How do you cover an oily surface that is fringed with charge? That is the problem posed by our site on a tRNA 2'-O-methylase from Euryarchaeota. Its helices display aromatic and aliphatic side chains, with arginines, lysines and glutamates close by, and a binder has to meet both kinds of chemistry at once.

Here is the target sequence: MREPSGQWLDLLQEAGCSRSVIRHCMTVRDAVLGYDKRSFAETGLLEAGALLHDIGRGITHGIAHAQAGAMYCRRRGLPEAVARIVECHLGAGLTADECTLLRLLPIDCIPRTIEEKMVANADNLVAGERIIHIEERMMRSFHLPRHLKKRLFHLWLEMEIIRRSPIK

And here is our starting design, a minibinder of 88 residues: EASKFKLTEKEFREIYEFQQKLGRIVGLPFPDDPEELRKLVRAAKHEGFAELYPWALELDKRLERAGLEDELEKFMFLFLKLMSSEDN

In silico complex, binder last:
């Protein structure tokens, strides 16, 4: 876990991601690899998912970047598990119905695997290139509908419970 | 600039009484003594295992099931305020 994989950094550049997007993704990668229970997850999948989570920002700057990034990953032949991490990383995820209302593809984008949850939660605890506390994330999210704020809180609680659980 | 703040005794007691009331409403055990809550908060901030997080998750679920969404939103923000404050 010393250096980021050069192939993922190359892919971000090829997709058109700016330097600031790439540095953000590296910060999220560092945060997720620093998570106490990262051993509950496959490390290569975590690194790829974290580095590539915002790859869709090379295509679009809007809310569609998660689904666009996932489609890009699939077209490049990356494993489905990586594409799912990218697809599900926005906040604490979106249901298929919520995606429909936002004029996105009507697919379930809720993080469900441990890797998907770890990357989404780590991204929520990074603002640009700075690691932040959950209180700051929730205050930055004050404008969101109540149910989305609840989902952020619930994801964070789950990750804290796992982080503090006794090690097997 | 560091965002350092401490809860006043009044603020802490108001959070305690609100959370105690919610626990009673949904049938969850909650400390009978504000100082026991203070010890649990310190444990959650500084020690490995912290019962307060699983309790918060269960309260979240029971409040949602009961349709008490205003109470749940208030709980979320007060819980985070409690966890973000400095110890006295």
């Amino acid at each position: 876990m010393r250096e980021p994989s050069g192939q993922w950094l190359d892919l971000l550049q090829e997709a058109g991601c700016s330097r600031s997007v790439i540095r953000h993704c590296m910060t999220v990668r560092d945060a997720v690899l620093g998570y106490d229970k990262r051993s509950f997850a496959e490390t290569g999948l975590l690194e790829a998912g974290a580095l590539l989570h915002d790859i869709g920002r090379g295509i679009t700057h809007g809310i569609a970047h998660a689904q666009a990034g996932a489609m890009y990953c699939r077209r490049r032949g990356l494993p489905e598990a990586v594409a799912r991490i990218v697809e599900c990383h926005l906040g604490a995820g979106l249901t298929a119905d919520e995606c429909t209302l936002l004029r996105l593809l009507p697919i379930d984008c809720i993080p469900r695997t441990i890797e998907e949850k770890m990357v989404a939660n780590a991204d929520n605890l990074v603002a640009g290139e700075r690691i932040i506390h959950i209180e700051e994330r929730m205050m930055r999210s004050f404008h969101l509908p109540r149910h989305l704020k609840k989902r952020l809180f619930h994801l964070w609680l789950e990750m804290e419970i796992i982080r503090r659980s006794p090690i097997k | 600039e560091a965002s350092k703040f401490k809860l006043t005794e009044k603020e802490f007691r108001e959070i305690y009484e609100f959370q105690q009331k919610l626990g009673r409403i949904v049938g969850l055990p909650f400390p009978d003594d504000p100082e026991e809550l203070r010890k649990l908060v310190r444990a959650a901030k500084h020690e490995g295992f912290a019962e307060l997080y699983p309790w918060a998750l269960e309260l979240d679920k029971r409040l949602e099931r009961a349709g008490l969404e205003d109470e749940l939103e208030k709980f979320m923000f007060l819980f985070l305020k409690l966890m973000s404050s400095e110890d006295n």

Every structure and binding outcome here is computed, and none is measured.

At the outset, the binder's fourth helix lies against target residues M138, F153 and W156 and forms salt bridges with R146, K149 and K150. Its third helix covers the target's L157 and I161. Each step makes one mutation in the working design, meaning the best so far, and is judged against it.

## Step 1: K45S

My guess, from the prediction, is that K45S greatly weakens binding. K45, on the binder's second helix, only grazes the target's R164, yet with serine the binder can no longer be placed reliably. So faint a contact doesn't explain the loss. We keep lysine.

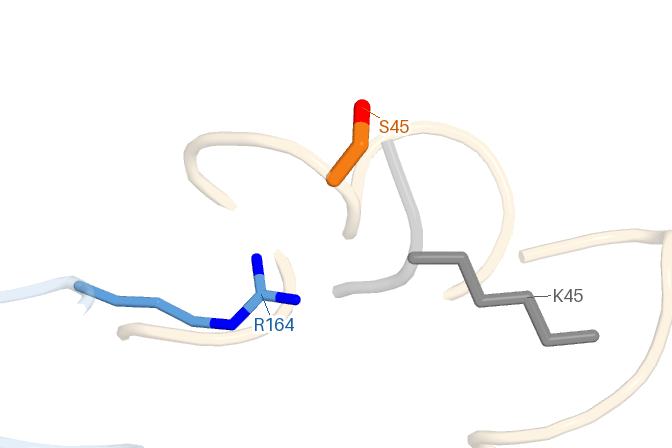
K45S beside target R164, with the old side chain in gray, the new one in orange and the target in blue. Dashes in these pictures mark polar contacts in a single prediction; the text counts only contacts that most of the models share.

## Step 2: E73W

For the E73W variant, we'd expect binding to be far weaker than the working design's. E73, on the fourth helix, forms salt bridges with the target's R146 and K149. Tryptophan removes the charge and adds a bulky ring, and no convincing complex emerges. Either change could be responsible.

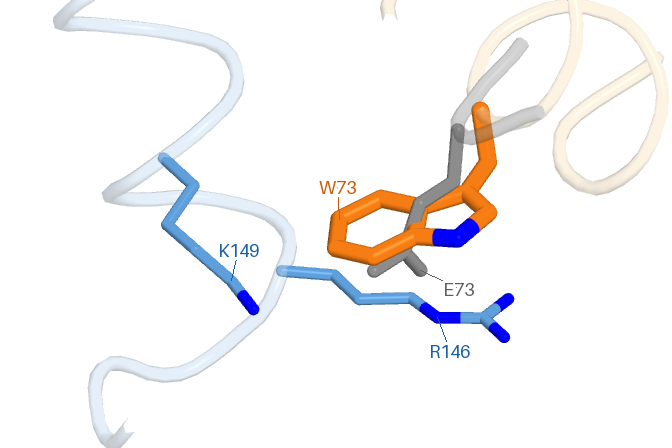
E73W with target R146 and K149.

## Step 3: E73F

Next is E73F, and its predicted effect is strongly unfavorable for binding. Phenylalanine is smaller than tryptophan, but it cannot replace those two salt bridges either, and the binder's placement is again uncertain.

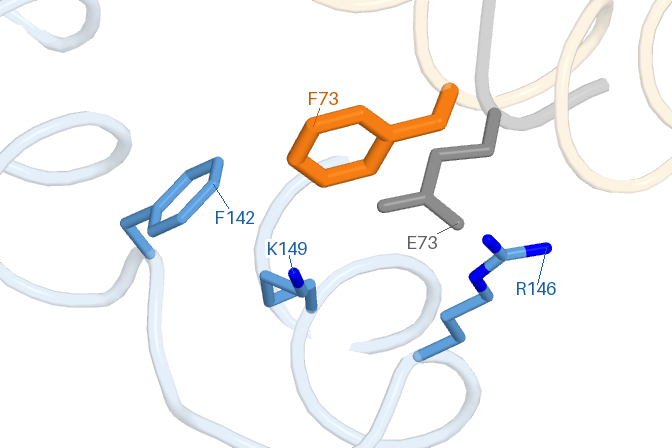
E73F with target F142, R146 and K149.

## Step 4: E73Q

Going by the model, my guess is that E73Q weakens binding severely. Glutamine has nearly the shape of glutamate without the charge, and it too gives no dependable complex. That suggests the negative charge facing the target's R146 and K149 is what all three replacements lack. E73 stays.

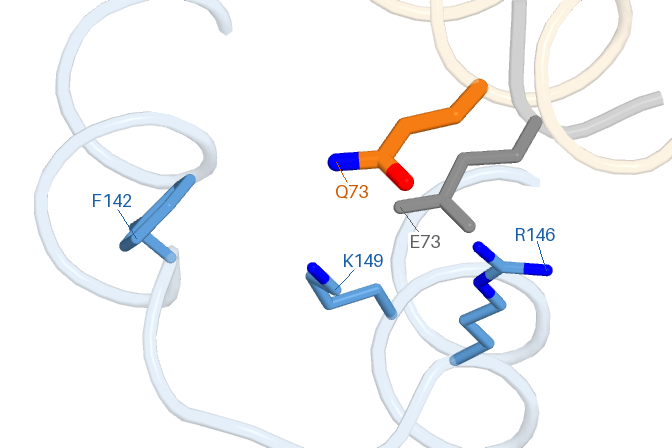
E73Q with target F142, R146 and K149.

## Step 5: F79K

With F79K, we'd expect much weaker binding than with the working design. F79, on the fourth helix, rests against the target's F153 and W156. Lysine leaves us no trustworthy structure, plausibly because it trades aromatic packing for a charge that is costly to bury.

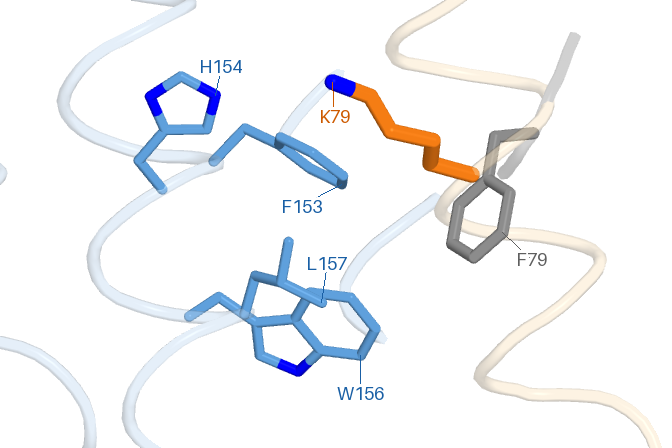
F79K among target F153, H154, W156 and L157.

## Step 6: F79I

For F79I, the computed effect on binding is highly unfavorable. Isoleucine is still hydrophobic, yet the binder finds no clear seat. Taken with lysine, this suggests that the target's F153 and W156 call for the reach and flat face of a ring. We retain F79.

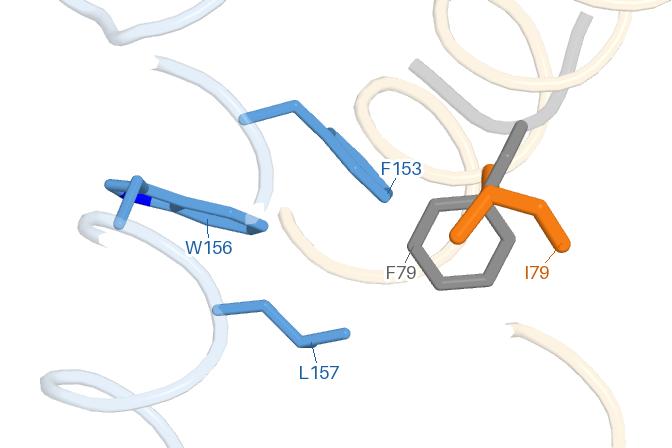
F79I with target F153, W156 and L157.

## Step 7: F75I

My reading of the prediction is that F75I sharply weakens binding. The binder's F75, one turn from F79, also touches the target's F153. The isoleucine complex is too uncertain to interpret, but a shorter, branched side chain may fit that ring poorly. F75 remains.

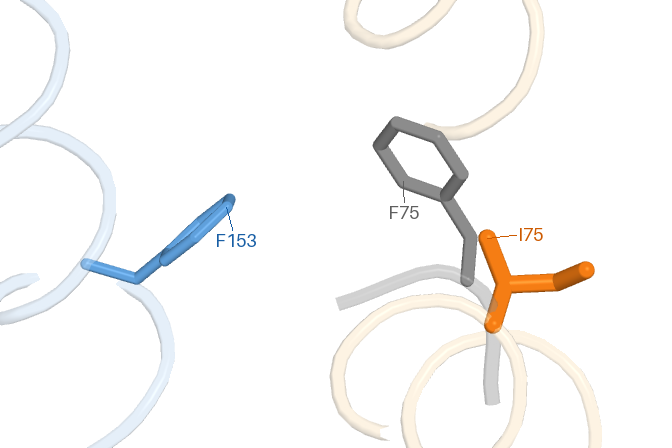
F75I beside target F153.

## Step 8: A44L

For the A44L variant, we'd expect binding to fall far below the working design's. A44, on the second helix, hydrogen-bonds through its backbone to the target's R164, and with leucine there is no reliable bound arrangement. Leucine has the same backbone, so that contact alone doesn't explain it. Perhaps the extra bulk disturbs the binder's own packing. We stay with the starting design.

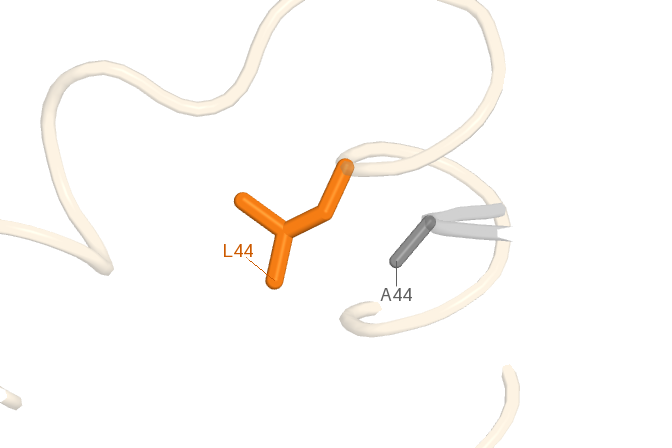
A44L, with no target residue near enough to be drawn.

## Step 9: L80A

Now L80A, whose predicted effect is strongly favorable for binding. L80, on the fourth helix, contacts the target's I134, M138, F153 and W156, whereas alanine reaches only I134. But elsewhere, the binder's F77 gains contacts with target F142 and K149, and its E69 settles against target R146.

My inference is that leucine crowds this spot, and alanine lets the whole helix sit better. A residue can touch many neighbors and still be in the way. We carry L80A forward.

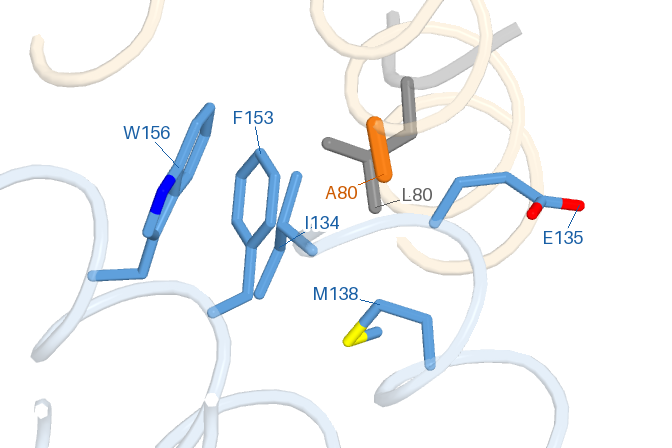
L80A among target I134, E135, M138, F153 and W156.

## Step 10: M83W

My guess, following the model, is that M83W weakens binding. M83, on the fourth helix, leans on the target's W156. Tryptophan keeps that contact and adds packing and a hydrogen bond with target E160. However, the binder's Y53, P54 and A56 lose their respective contacts with W156, I161 and L157. The local gain seems to come at the third helix's expense, so we keep methionine.

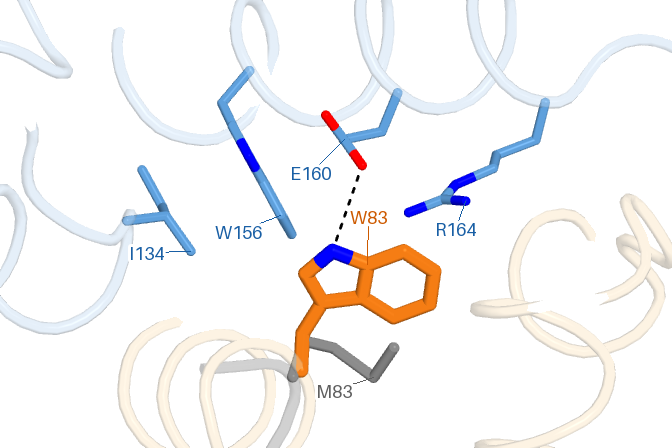
M83W with target I134, W156, E160 and R164.

## Step 11: E1Y

With E1Y, we'd expect binding on par with the working design's. Either residue, at the tip of the binder's opening loop, merely brushes the target's R130 and I131. Binder A2 gains a backbone hydrogen bond with I131, and binder A50 a contact with target R164, without evident benefit. The mutation is not kept.

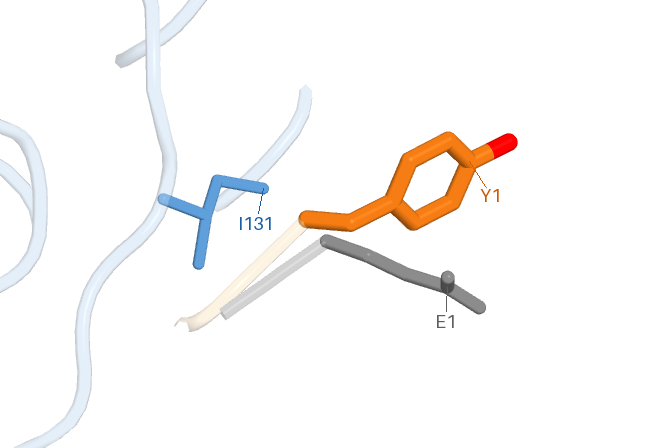
E1Y beside target I131.

## Step 12: D60S

For D60S, the modelled effect on binding is favorable. D60, on the third helix, both touches and hydrogen-bonds to the target's H154. Serine keeps the contact but loses the bond. One possibility is that stripping water from aspartate's charge costs more than that bond repays. D60S joins L80A in the working design.

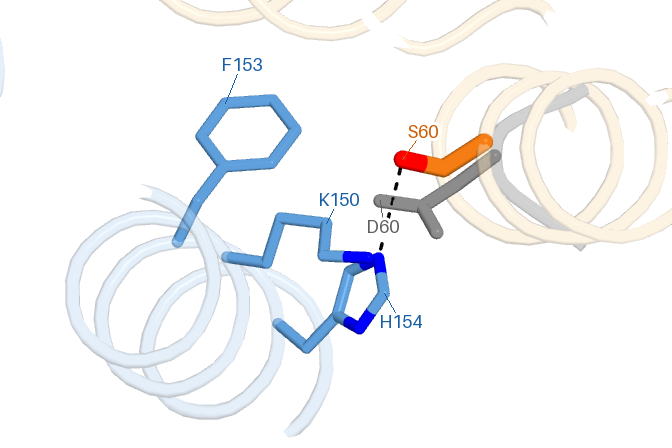
D60S with target K150, F153 and H154.

## Step 13: A80N

From the prediction, I'd guess that A80N weakens binding. Alanine touches only the target's I134, while asparagine also reaches E135 and F153. Binder Y53 gains target L157, but binder F5 and K81 let go of E135, and E69 stops packing against R146. As with leucine, a larger side chain appears to hinder the surrounding fit. We keep alanine.

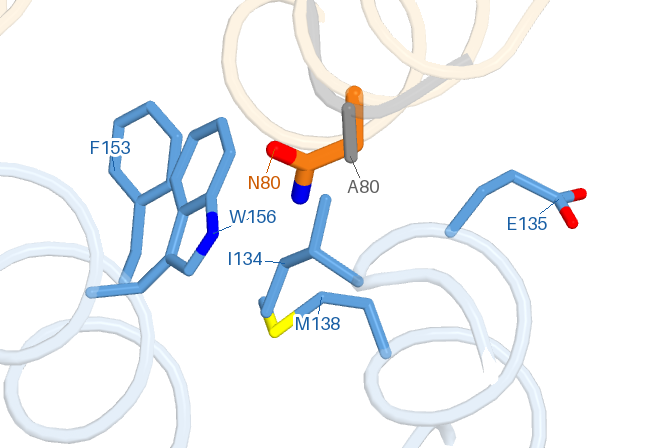
A80N among target I134, E135, M138, F153 and W156.

## Step 14: S60A

For the S60A variant, we'd expect binding to roughly match the working design's. Alanine scarcely reaches the target's H154, where serine rests, and binder L57 loses its contact with that histidine too. This suggests that the earlier gain owes more to removing aspartate than to adding a hydroxyl. Serine stays.

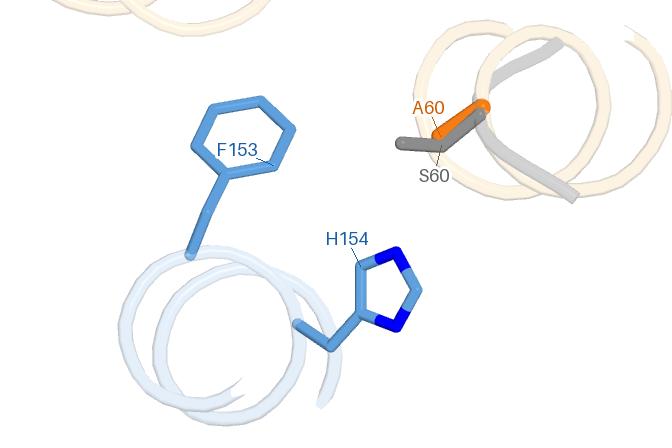
S60A with target F153 and H154.

## Step 15: E69D

Then E69D, and the predicted effect on binding is neutral. On the fourth helix, the shorter acid still lies against the target's R146 but loses the salt bridge to K150. That bridge may be dispensable because binder E64 also pairs with K150 in the working design. We retain glutamate.

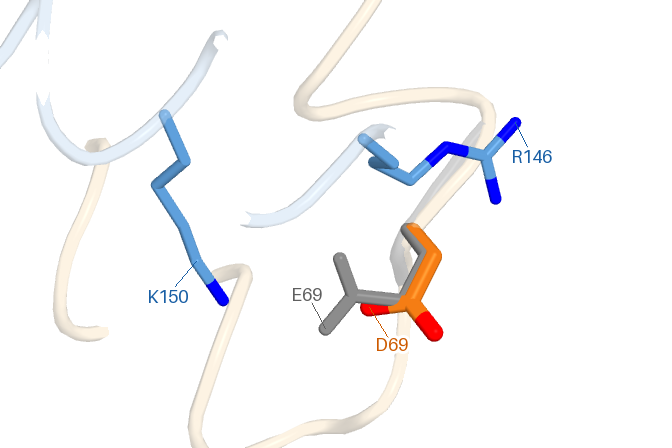
E69D with target R146 and K150.

## Step 16: L57R

My guess from the model is that L57R leaves binding about unchanged. L57, on the third helix, contacts the target's H154, L157 and I161, and arginine keeps only I161. Meanwhile, target L157 gains binder Y53 as a partner and loses F79. That repacking may compensate, though the contacts don't settle it. We keep leucine.

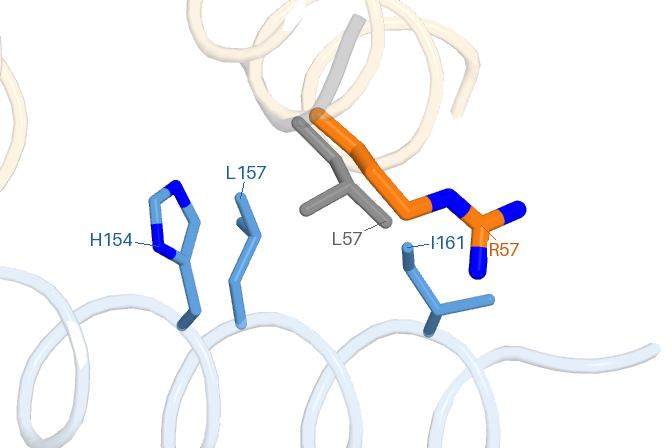
L57R with target H154, L157 and I161.

## What this target wants

The best design overall carries L80A and D60S. It is predicted to bind far better than the start, and its interface is modelled with confidence.

Here is its sequence: EASKFKLTEKEFREIYEFQQKLGRIVGLPFPDDPEELRKLVRAAKHEGFAELYPWALELSKRLERAGLEDELEKFMFLFAKLMSSEDN

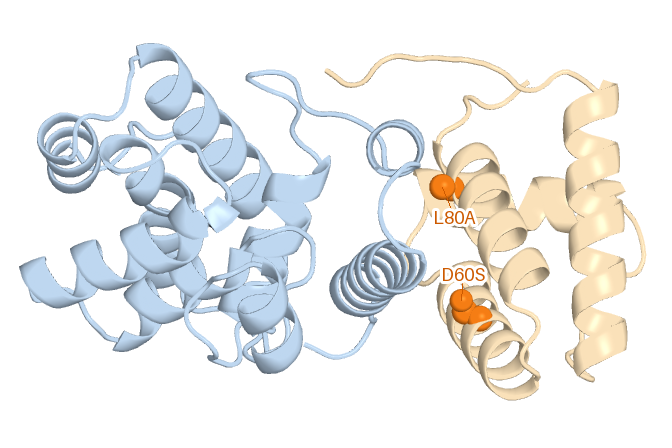
The whole final complex, with the target in pale blue, the binder in pale orange and the side chains changed by L80A and D60S as orange spheres.

The predictions favor a binder anchored by its fourth helix, with aromatic rings at 75 and 79 against the target's F153 and W156 patch, and a negative charge at 73 facing R146 and K149. Binder M76 and F77 extend the hydrophobic face, as does Y53 on the third helix, though none is tested here.

They also favor small side chains: alanine at binder positions 80 and 44, and serine or alanine at 60. Lysine is preferred to serine at 45, for unclear reasons, while positions 1, 57 and 69 tolerate the substitutions tried.

What they disfavor is neutralizing 73, removing either ring, or adding bulk at 44, 80 or 83. Judge a side chain by how the whole interface fits around it, because a contact gained in one place may cost others.